An antibody Fv against an archaeal DUF2769 domain-containing protein

The starting design is an antibody Fv whose heavy and light chains both rest on the target, a DUF2769 domain-containing protein from Archaea. Every structure here is predicted, and every verdict on binding is computed from those structures rather than measured.

Target sequence: MPVDDTKENLAICMNYCGTCPSLPYPPQPMLFCARGKSPEIIVKKGCKCPACLVYARYKLKDLYFCDIGKAP

Starting design: VH: EVQLLESGGGLVQPGGSLRLSCAASGFTVSSYNMNWVRQAPGKGLEWVSSILPYGDYTYYADSVKGRFTISRDNSKNTLYLQMNSLRAEDTAVYYCAGDLGGKGMAVWGQGTTVTVSS VL: DIQMTQSPSSLSASVGDRVTITCRSSQRIYKYLNWYQQKPGKAPKLLIFVADDLQSGVPSRFRGSGSETDFTLTISGLQPEDSATYYCQQNLPFPFTFGGGTKVEIK

Predicted starting complex, target first:
């Protein structure tokens, strides 16, 4: 389910993904499930997406949207 | 080799202001989640504030929101906590702490004491 | 906010004993729980992150376990230098929260 790119969703996302052990630096675009994958190489060290309120609202199933991009 | 050093603590009257500094060496404060954690005399640890490595994302405990401001100066590799409208319950040792990779606060300073008293 | 309830608040044990400290969260936090050790007059020291991963330089007698809401720190073969207060802390979302602490004393 496609995720809306809103300020509210970004704020929710940053409460979880902002401290995610796999978050790339620089972290842009952030809100990866709505905006697309990071241009950085992702070192997968765990994923907080399943705990995220945006993940629940949009019934997401995948992990590591920072690596795979927008939710379908 | 990796060190944090707090300064700027002291005695201040209620309603006063104080700015804490945390000088970092051996790593870059702009690359990590940086935190302030406080401990009142004889009490447990309380998270106060965090600043994330990518801009203006700052977070505060409800008890300090609107009164405290976390910031950093990348050119000086230093974290700050501006504390305004201080109250007696803000009396504590204030620690700065670095979260290296989202795993937990692995690097701590030794703390600086803030006493808010008439 | 996620509340962390830690027990016991204090305990007294002998060198060589096995000590168990528990921490319970008010909501599911998966494995996003850390354990810290604090000696009097000193800053806290990270022992365990992600519930059960041992921080570099921490003796193997420290072990973390648990997930979801129930977590345990175990010290197998208590040493004199383990006399300290131990704190759990969740770091799933902001605001981060600590347990109330467990003071471990050597008899």
């Amino acid at each position: 389910m496609p995720v809306d790119d809103t300020k509210e969703n970004l704020a929710i996302c940053m409460n979880y993904c902002g401290t995610c052990p796999s978050l790339p630096y620089p972290p842009q675009p952030m809100l990866f499930c709505a905006r697309g994958k990071s241009p950085e190489i992702i070192v997968k060290k765990g994923c907080k997406c399943p705990a995220c309120l945006v993940y629940a609202r949009y019934k997401l199933k995948d992990l590591y949207f920072c690596d795979i991009g927008k939710a379908p | 080799e990796v060190q944090l050093l707090e300064s700027g603590g002291g005695l201040v009257q209620p309603g006063g202001s104080l700015r804490l500094s945390c000088a970092a060496s051996g790593f870059t404060v702009s690359s990590y989640n940086m935190n302030w954690v406080r401990q009142a005399p004889g009490k447990g640890l309380e998270w106060v504030s965090s600043i994330l490595p990518y801009g203006d994302y700052t977070y505060y405990a409800d008890s300090v929101k609107g009164r405290f401001t976390i910031s950093r100066d990348n050119s000086k590799n230093t974290l700050y906590l501006q504390m305004n409208s201080l109250r007696a319950e803000d009396t504590a040792v204030y620690y700065c702490a670095g979260d290296l990779g989202g795993k937990g606060m692995a690097v701590w300073g030794q703390g600086t004491t803030v006493t808010v008293s008439s | 906010d996620i509340q962390m309830t830690q027990s016991p608040s204090s305990l007294s044990a002998s060198v060589g004993d096995r000590v168990t400290i528990t921490c319970r969260s008010s909501q599911r936090i998966y494995k996003y729980l850390n354990w810290y050790q604090q000696k009097p007059g000193k800053a806290p020291k990270l022992l365990i992150f992600v519930a059960d991963d041992l921080q570099s330089g921490v003796p193997s007698r420290f072990r973390g376990s648990g997930s979801e809401t129930d977590f345990t720190l175990t010290i197998s073969g208590l040493q004199p230098e383990d006399s300290a207060t131990y704190y759990c802390q969740q770091n799933l979302p902001f605001p981060f929260t600590f347990g109330g602490g467990t003071k471990v004393e050597i008899k």

Numbering runs sequentially along each chain. Binder residues are marked heavy or light, and unmarked residues belong to the target.

In CDR-H2, heavy Leu52 lies against Gly18 and heavy Pro53 against Tyr25, while heavy Tyr54 and Tyr57 cover a hydrophobic patch around Met14 and Met30. In CDR-L1, light Tyr30 and Tyr32 hydrogen-bond to the backbone of Pro50 and Cys47, respectively. CDR-L3 holds Lys48 through the backbone of light Asn91 and Leu92, and also meets Tyr16, Thr19 and Ala51.

Round 1. The edits are heavy Lys103Glu + light Leu92Tyr. The lysine has no steady contact, whereas the leucine touches Tyr16, Lys48 and Ala51. In silico, the variant's affinity declines relative to the running best, the starting design. No reliable pose emerges, so the charge reversal and the bulkier ring remain equally possible causes.

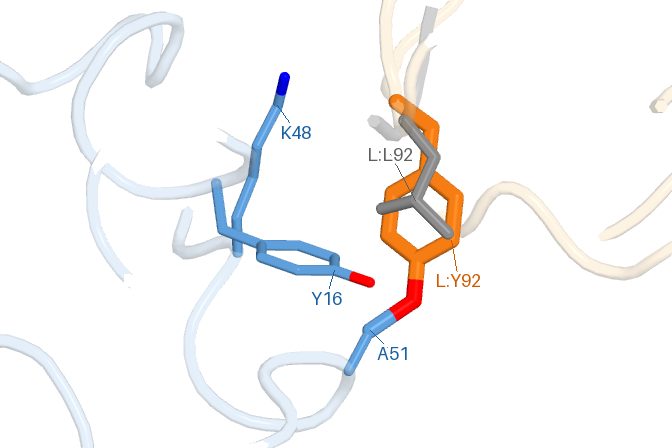
Light Leu92Tyr beside Tyr16, Lys48 and Ala51, with the old side chain gray, the new one orange and target residues blue. Dashes in these pictures mark polar contacts in a single prediction; the discussion ignores those that don't recur across predictions.

Round 2. Light Tyr30Val + light Phe94Gln replaces the ring that meets Pro50 and Ala51 and the ring that rests on Thr19. These edits yield a looser predicted binder and are dropped. The variant cannot be placed with confidence, but giving up aromatic surface at both sites is a plausible cost.

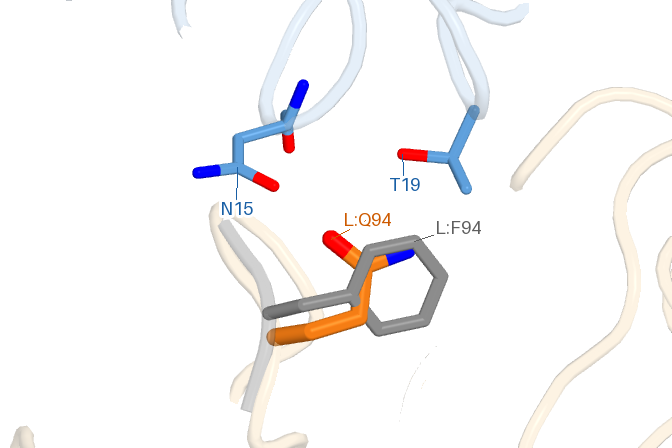
Light Phe94Gln near Asn15 and Thr19, overlaid on the earlier design's pose.

Round 3. The edits are heavy Tyr54Val + light Tyr32Phe. The heavy tyrosine covers Met14, Pro27 and Met30; the light one bonds to the Cys47 backbone and leans on Lys48. The predicted effect on binding is a large improvement, and the variant becomes the running best. Heavy Val54 keeps Met14 and Pro27, and heavy Ser31 takes over Tyr25 from heavy Pro53, adding a hydrogen bond. Light Phe32 gives up its hydrogen bond but lies across Pro21, Gly46, Cys47 and Lys48. Removing the hydroxyl may let the ring seat more fully, although either edit could supply the gain.

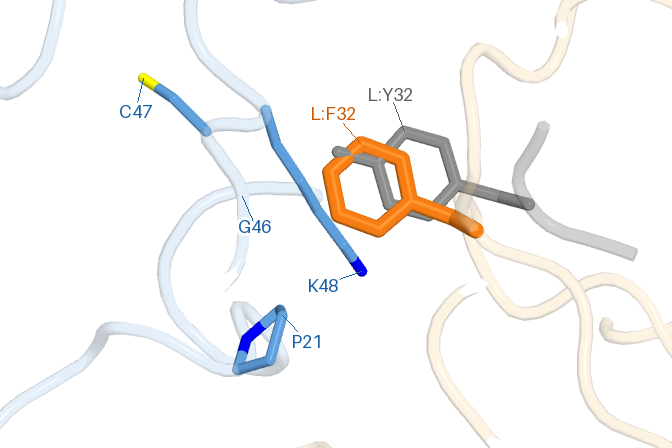
Light Tyr32Phe among Pro21, Gly46, Cys47 and Lys48.

Round 4. Heavy Gly102Asn + light Tyr30Gly alters a glycine that only grazes Thr19, Cys20 and Pro21, and the ring lying on Pro50 and Ala51. With these edits, the binder is expected to bind about as before, so the running best stands. Heavy Asn102 hydrogen-bonds to the backbone of Gly18 and Cys20, while light Gly30 loses touch with the target. A gain in one chain may be cancelling a loss in the other.

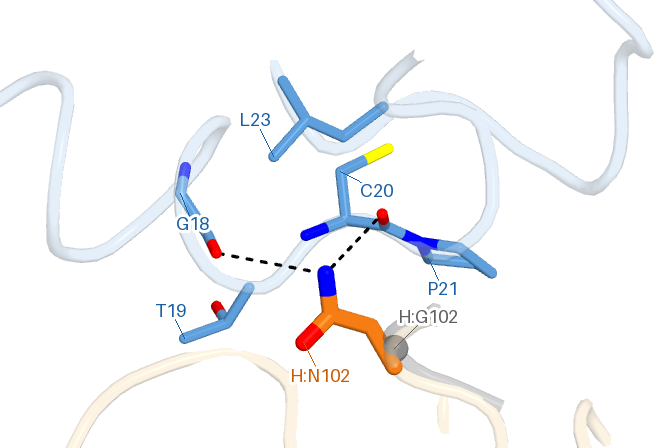
Heavy Gly102Asn beside Gly18, Thr19, Cys20 and Pro21.

Round 5. Heavy Tyr57Phe + heavy Gly102Asp changes a ring resting on Met14 and the same lightly engaged glycine. Computed affinity falls below that of the running best, which stays. Heavy Phe57 spreads over Leu10, Ala11 and Met14, and heavy Asp102 meets Cys20 and Pro21 and hydrogen-bonds to Tyr25. However, a salt bridge between light Asp53 and Lys45 disappears. That loss, or the cost of shielding a carboxylate from water, may outweigh the added packing.

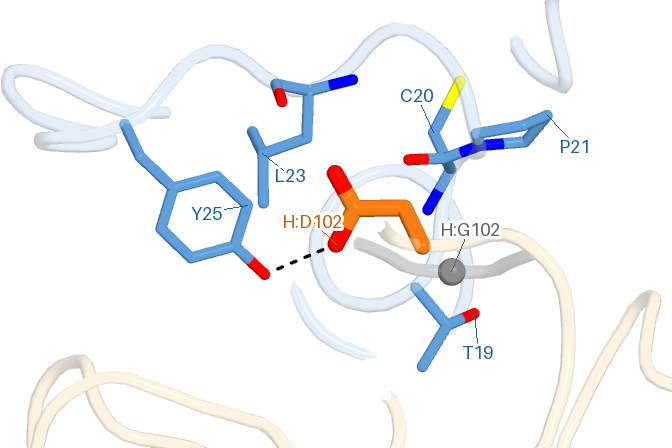
Heavy Gly102Asp near Cys20, Pro21 and Tyr25.

Round 6. Heavy Tyr57His + light Tyr30Arg exchanges the tyrosines on Met14 and on Pro50 and Ala51. The pair yields a much looser predicted binder and is discarded. No dependable pose is found. Both target patches are nonpolar and probably suit these more polar replacements poorly.

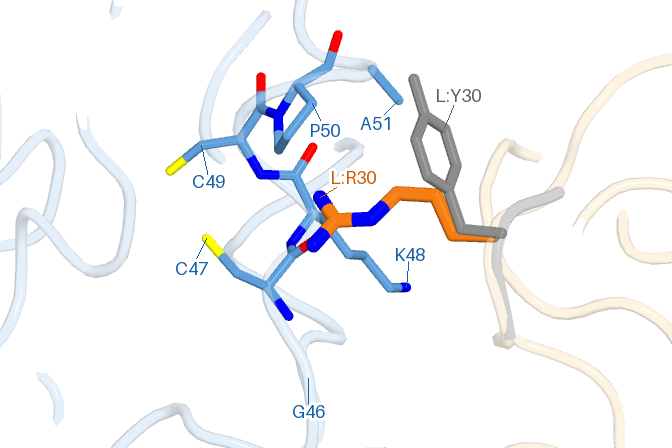
Light Tyr30Arg near Lys48, Pro50 and Ala51, overlaid on the earlier design's pose.

Round 7. The edits are heavy Gly102Asn + light Asn91His. The glycine skims Thr19, Cys20 and Pro21, and the light asparagine bonds to Lys48 through its backbone. The computed verdict is an improvement, and both edits enter the running best. Heavy Asn102 settles against Thr19 and Cys20 and hydrogen-bonds to the Cys20 backbone, while light His91 preserves the bond to Lys48. A neutral amide plausibly suits this exposed main chain. Unlike in round 4, light Tyr30 is still present, though light His91 may also contribute.

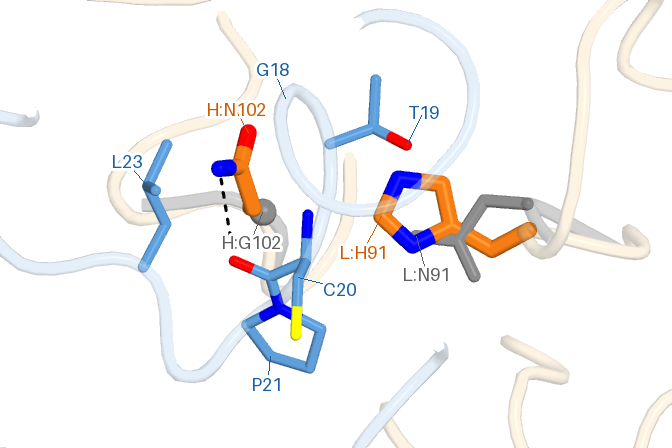
Heavy Gly102Asn + light Asn91His, with Gly18, Thr19, Cys20 and Pro21 drawn.

Round 8. Heavy Gly101Phe + light Pro93Gln replaces a glycine that brushes Pro21 and a proline resting on Tyr16. Once the edits are adopted, the binder is predicted to bind more tightly, making this the running best. Heavy Phe101 and heavy Tyr32 now both meet Tyr25, which heavy Ser31 releases. Light Gln93 keeps the contact with Tyr16 and adds a hydrogen bond to it, and heavy Asn102 gains one to the Gly18 backbone. Better engagement of either target tyrosine could explain the gain.

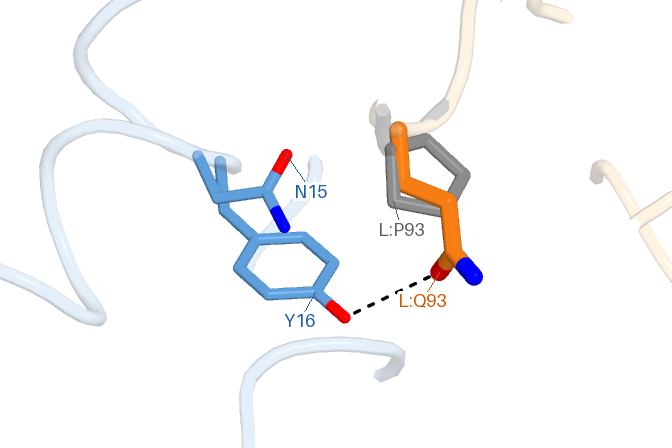
Light Pro93Gln beside Asn15 and Tyr16.

Round 9. Heavy Phe101Pro + light Leu92Tyr changes the ring on Tyr25 and the leucine on Lys48 and Ala51. In silico, affinity declines sharply, and the running best is retained. Heavy Pro101 scarcely reaches Tyr25, and heavy Asn102 loses its bond to Gly18, perhaps because proline constrains the loop. Light Tyr92 keeps the backbone bond to Lys48 but no longer packs against it. Both chains appear to fit less closely.

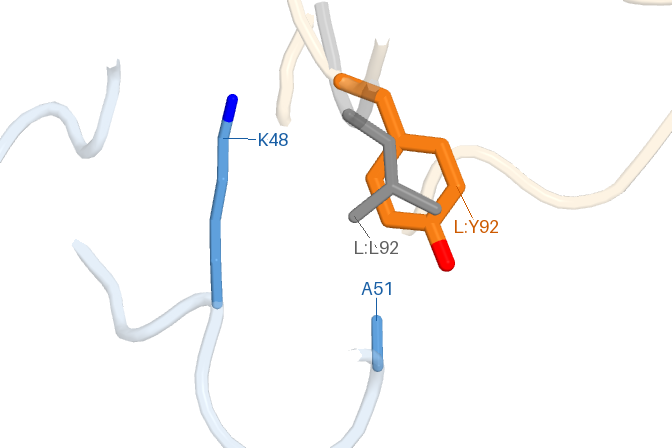
Light Leu92Tyr beside Lys48 and Ala51.

Round 10. The edits are heavy Asn102Met + light Tyr30Trp. The asparagine hydrogen-bonds to Tyr25 and the backbone of Gly18 and Cys20; the tyrosine covers Pro50 and Ala51. The result is a far looser binder by prediction, and it is set aside. Its pose is uncertain, but methionine cannot reproduce the amide's bonding, and tryptophan may be too large for its site.

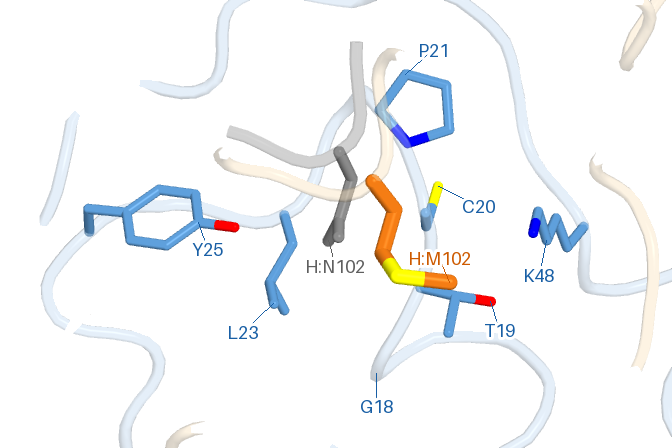
Heavy Asn102Met near Gly18, Cys20 and Tyr25, overlaid on the earlier design's pose.

Round 11. Heavy Asn33Lys + light Asp53Glu alters a hydrogen bond to the Gly18 backbone and the salt bridge to Lys45. The modelled effect on binding is roughly a wash, leaving the running best in place. Heavy Lys33 only grazes Thr19, while light Glu53 keeps the salt bridge and also packs against Lys45. Either the lost hydrogen bond matters little or the longer acid compensates.

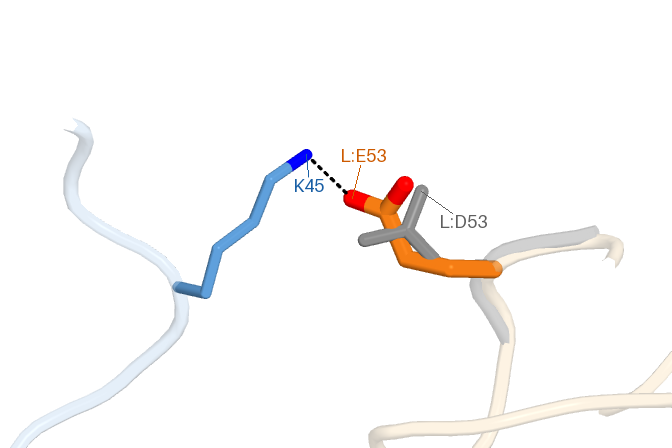
Light Asp53Glu beside Lys45.

Round 12. Heavy Ser31Val + light Leu92Asn changes a serine at the fringe of Tyr25 and the leucine against Lys48 and Ala51. With these edits, the binder is expected to bind far more loosely, so neither is kept. Heavy Val31 finds no steady contact, and heavy Tyr32 and Asn102 let go of Tyr25. Light Asn92 retains the backbone bond but loses the packing. Together with round 9, this suggests that leucine's nonpolar shape matters beyond the main-chain bond.

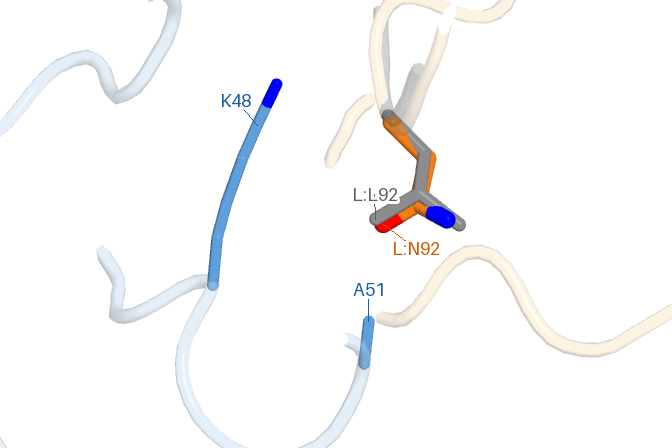
Light Leu92Asn beside Lys48 and Ala51.

Round 13. Heavy Asn33Glu + heavy Tyr57Met replaces the amide bonded to Gly18 and the ring on Ala11 and Met14. Predicted affinity drops far below that of the running best, which stands. With no trustworthy pose, the cause is open: a carboxylate may sit badly near backbone carbonyls, or a flexible chain may cover the helix less well than a ring.

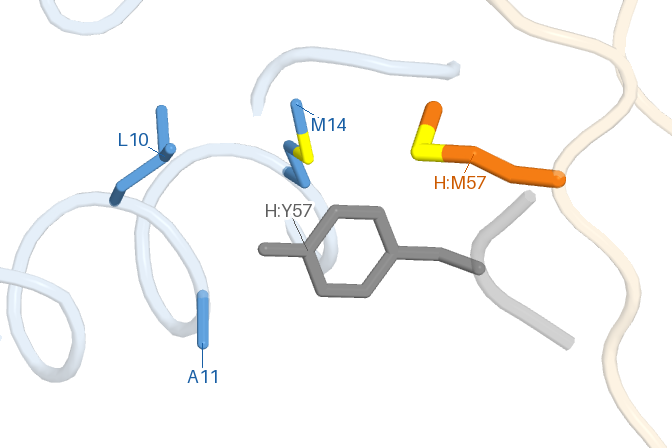
Heavy Tyr57Met near Leu10, Ala11 and Met14, overlaid on the earlier design's pose.

Round 14. Heavy Phe101Gly + light Phe32Tyr restores the starting residues in place of the rings on Tyr25 and on Pro21 and Gly46 to Lys48. This yields a much looser computed binder and is not carried forward. Heavy Gly101 leaves Tyr25, as do heavy Tyr32 and Asn102, although heavy Ser31 returns to it. Light Tyr32 regains its bond to Cys47 but no longer packs on Gly46 or Cys47. Close packing appears more valuable here than the recovered hydrogen bonds.

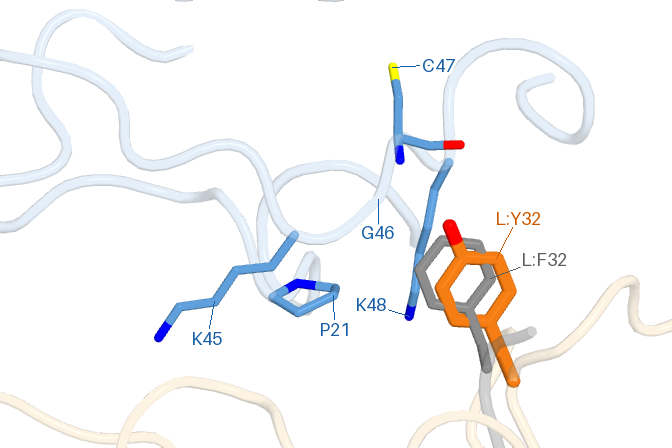
Light Phe32Tyr among Pro21, Gly46, Cys47 and Lys48.

Round 15. Heavy Asn33Phe + light Phe32Tyr changes the amide bonded to Gly18 and, again, the ring spanning Pro21 and Gly46 to Lys48. The predicted effect is an impairment, and the running best holds. Heavy Phe33 trades the hydrogen bond for contact with Thr19, and light Tyr32 behaves as in round 14. The repetition supports phenylalanine at light position 32, though that change is never tested alone.

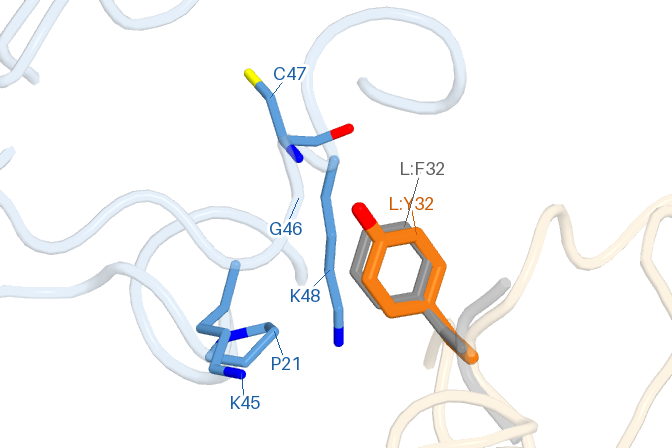
Light Phe32Tyr with Pro21 and Lys45 to Lys48.

Round 16. Heavy Asn33Gln + light Asp53Ala changes the residues that bond to Gly18 and pair with Lys45. With this pair, the binder is modelled to bind far more loosely, and the edits are dropped. No convincing pose results. Since round 11 tolerates a change at heavy position 33 while keeping an acid opposite Lys45, losing that charge is a reasonable, unproven explanation.

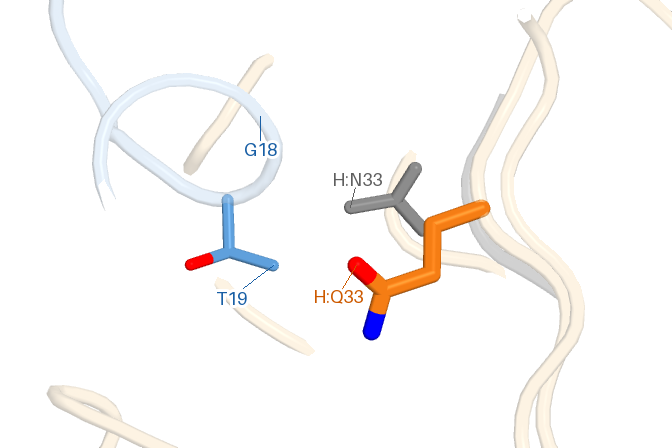
Heavy Asn33Gln near Gly18 and Thr19, overlaid on the earlier design's pose.

The best design overall comes from round 8 and carries heavy Tyr54Val + Gly101Phe + Gly102Asn and light Tyr32Phe + Asn91His + Pro93Gln. Its interface is modelled with confidence, and its predicted binding is far better than the starting design's.

Final design: VH: EVQLLESGGGLVQPGGSLRLSCAASGFTVSSYNMNWVRQAPGKGLEWVSSILPVGDYTYYADSVKGRFTISRDNSKNTLYLQMNSLRAEDTAVYYCAGDLFNKGMAVWGQGTTVTVSS VL: DIQMTQSPSSLSASVGDRVTITCRSSQRIYKFLNWYQQKPGKAPKLLIFVADDLQSGVPSRFRGSGSETDFTLTISGLQPEDSATYYCQQHLQFPFTFGGGTKVEIK

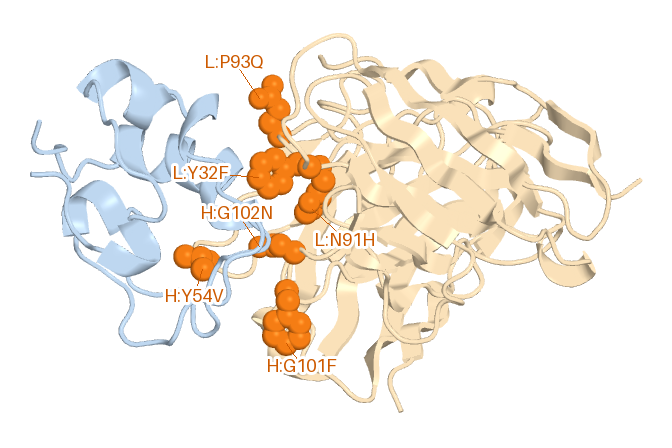
The final complex, with the target pale blue, the binder pale orange and side chains that differ from the start as orange spheres.

The predictions favor nonpolar cover over much of this site, with the caution that every edit is judged as part of a pair. The preferred residues are phenylalanine at light 32 across Pro21 and Gly46 to Lys48, leucine at light 92 against Lys48 and Ala51, and phenylalanine at heavy 101 on Tyr25. Around Met14, a compact valine serves at heavy 54 and a tyrosine at heavy 57. Light Tyr30 on Pro50 and Ala51, and light Phe94 on Thr19, appear worth keeping.

Polar groups are favored where they have specific partners: asparagine at heavy 102 for the Gly18 and Cys20 backbone, glutamine at light 93 for Tyr16, and either acid at light 53 for Lys45. Light 91 and 92 hold Lys48 through their main chain. Heavy Asn33 bonds to Gly18, though lysine there is tolerated alongside light Glu53.

The predictions argue against restoring the hydroxyl at light 32, replacing light Leu92 with a bulky or polar residue, stripping the ring from heavy 101, putting an acid or methionine at heavy 102, or leaving Lys45 without a countercharge.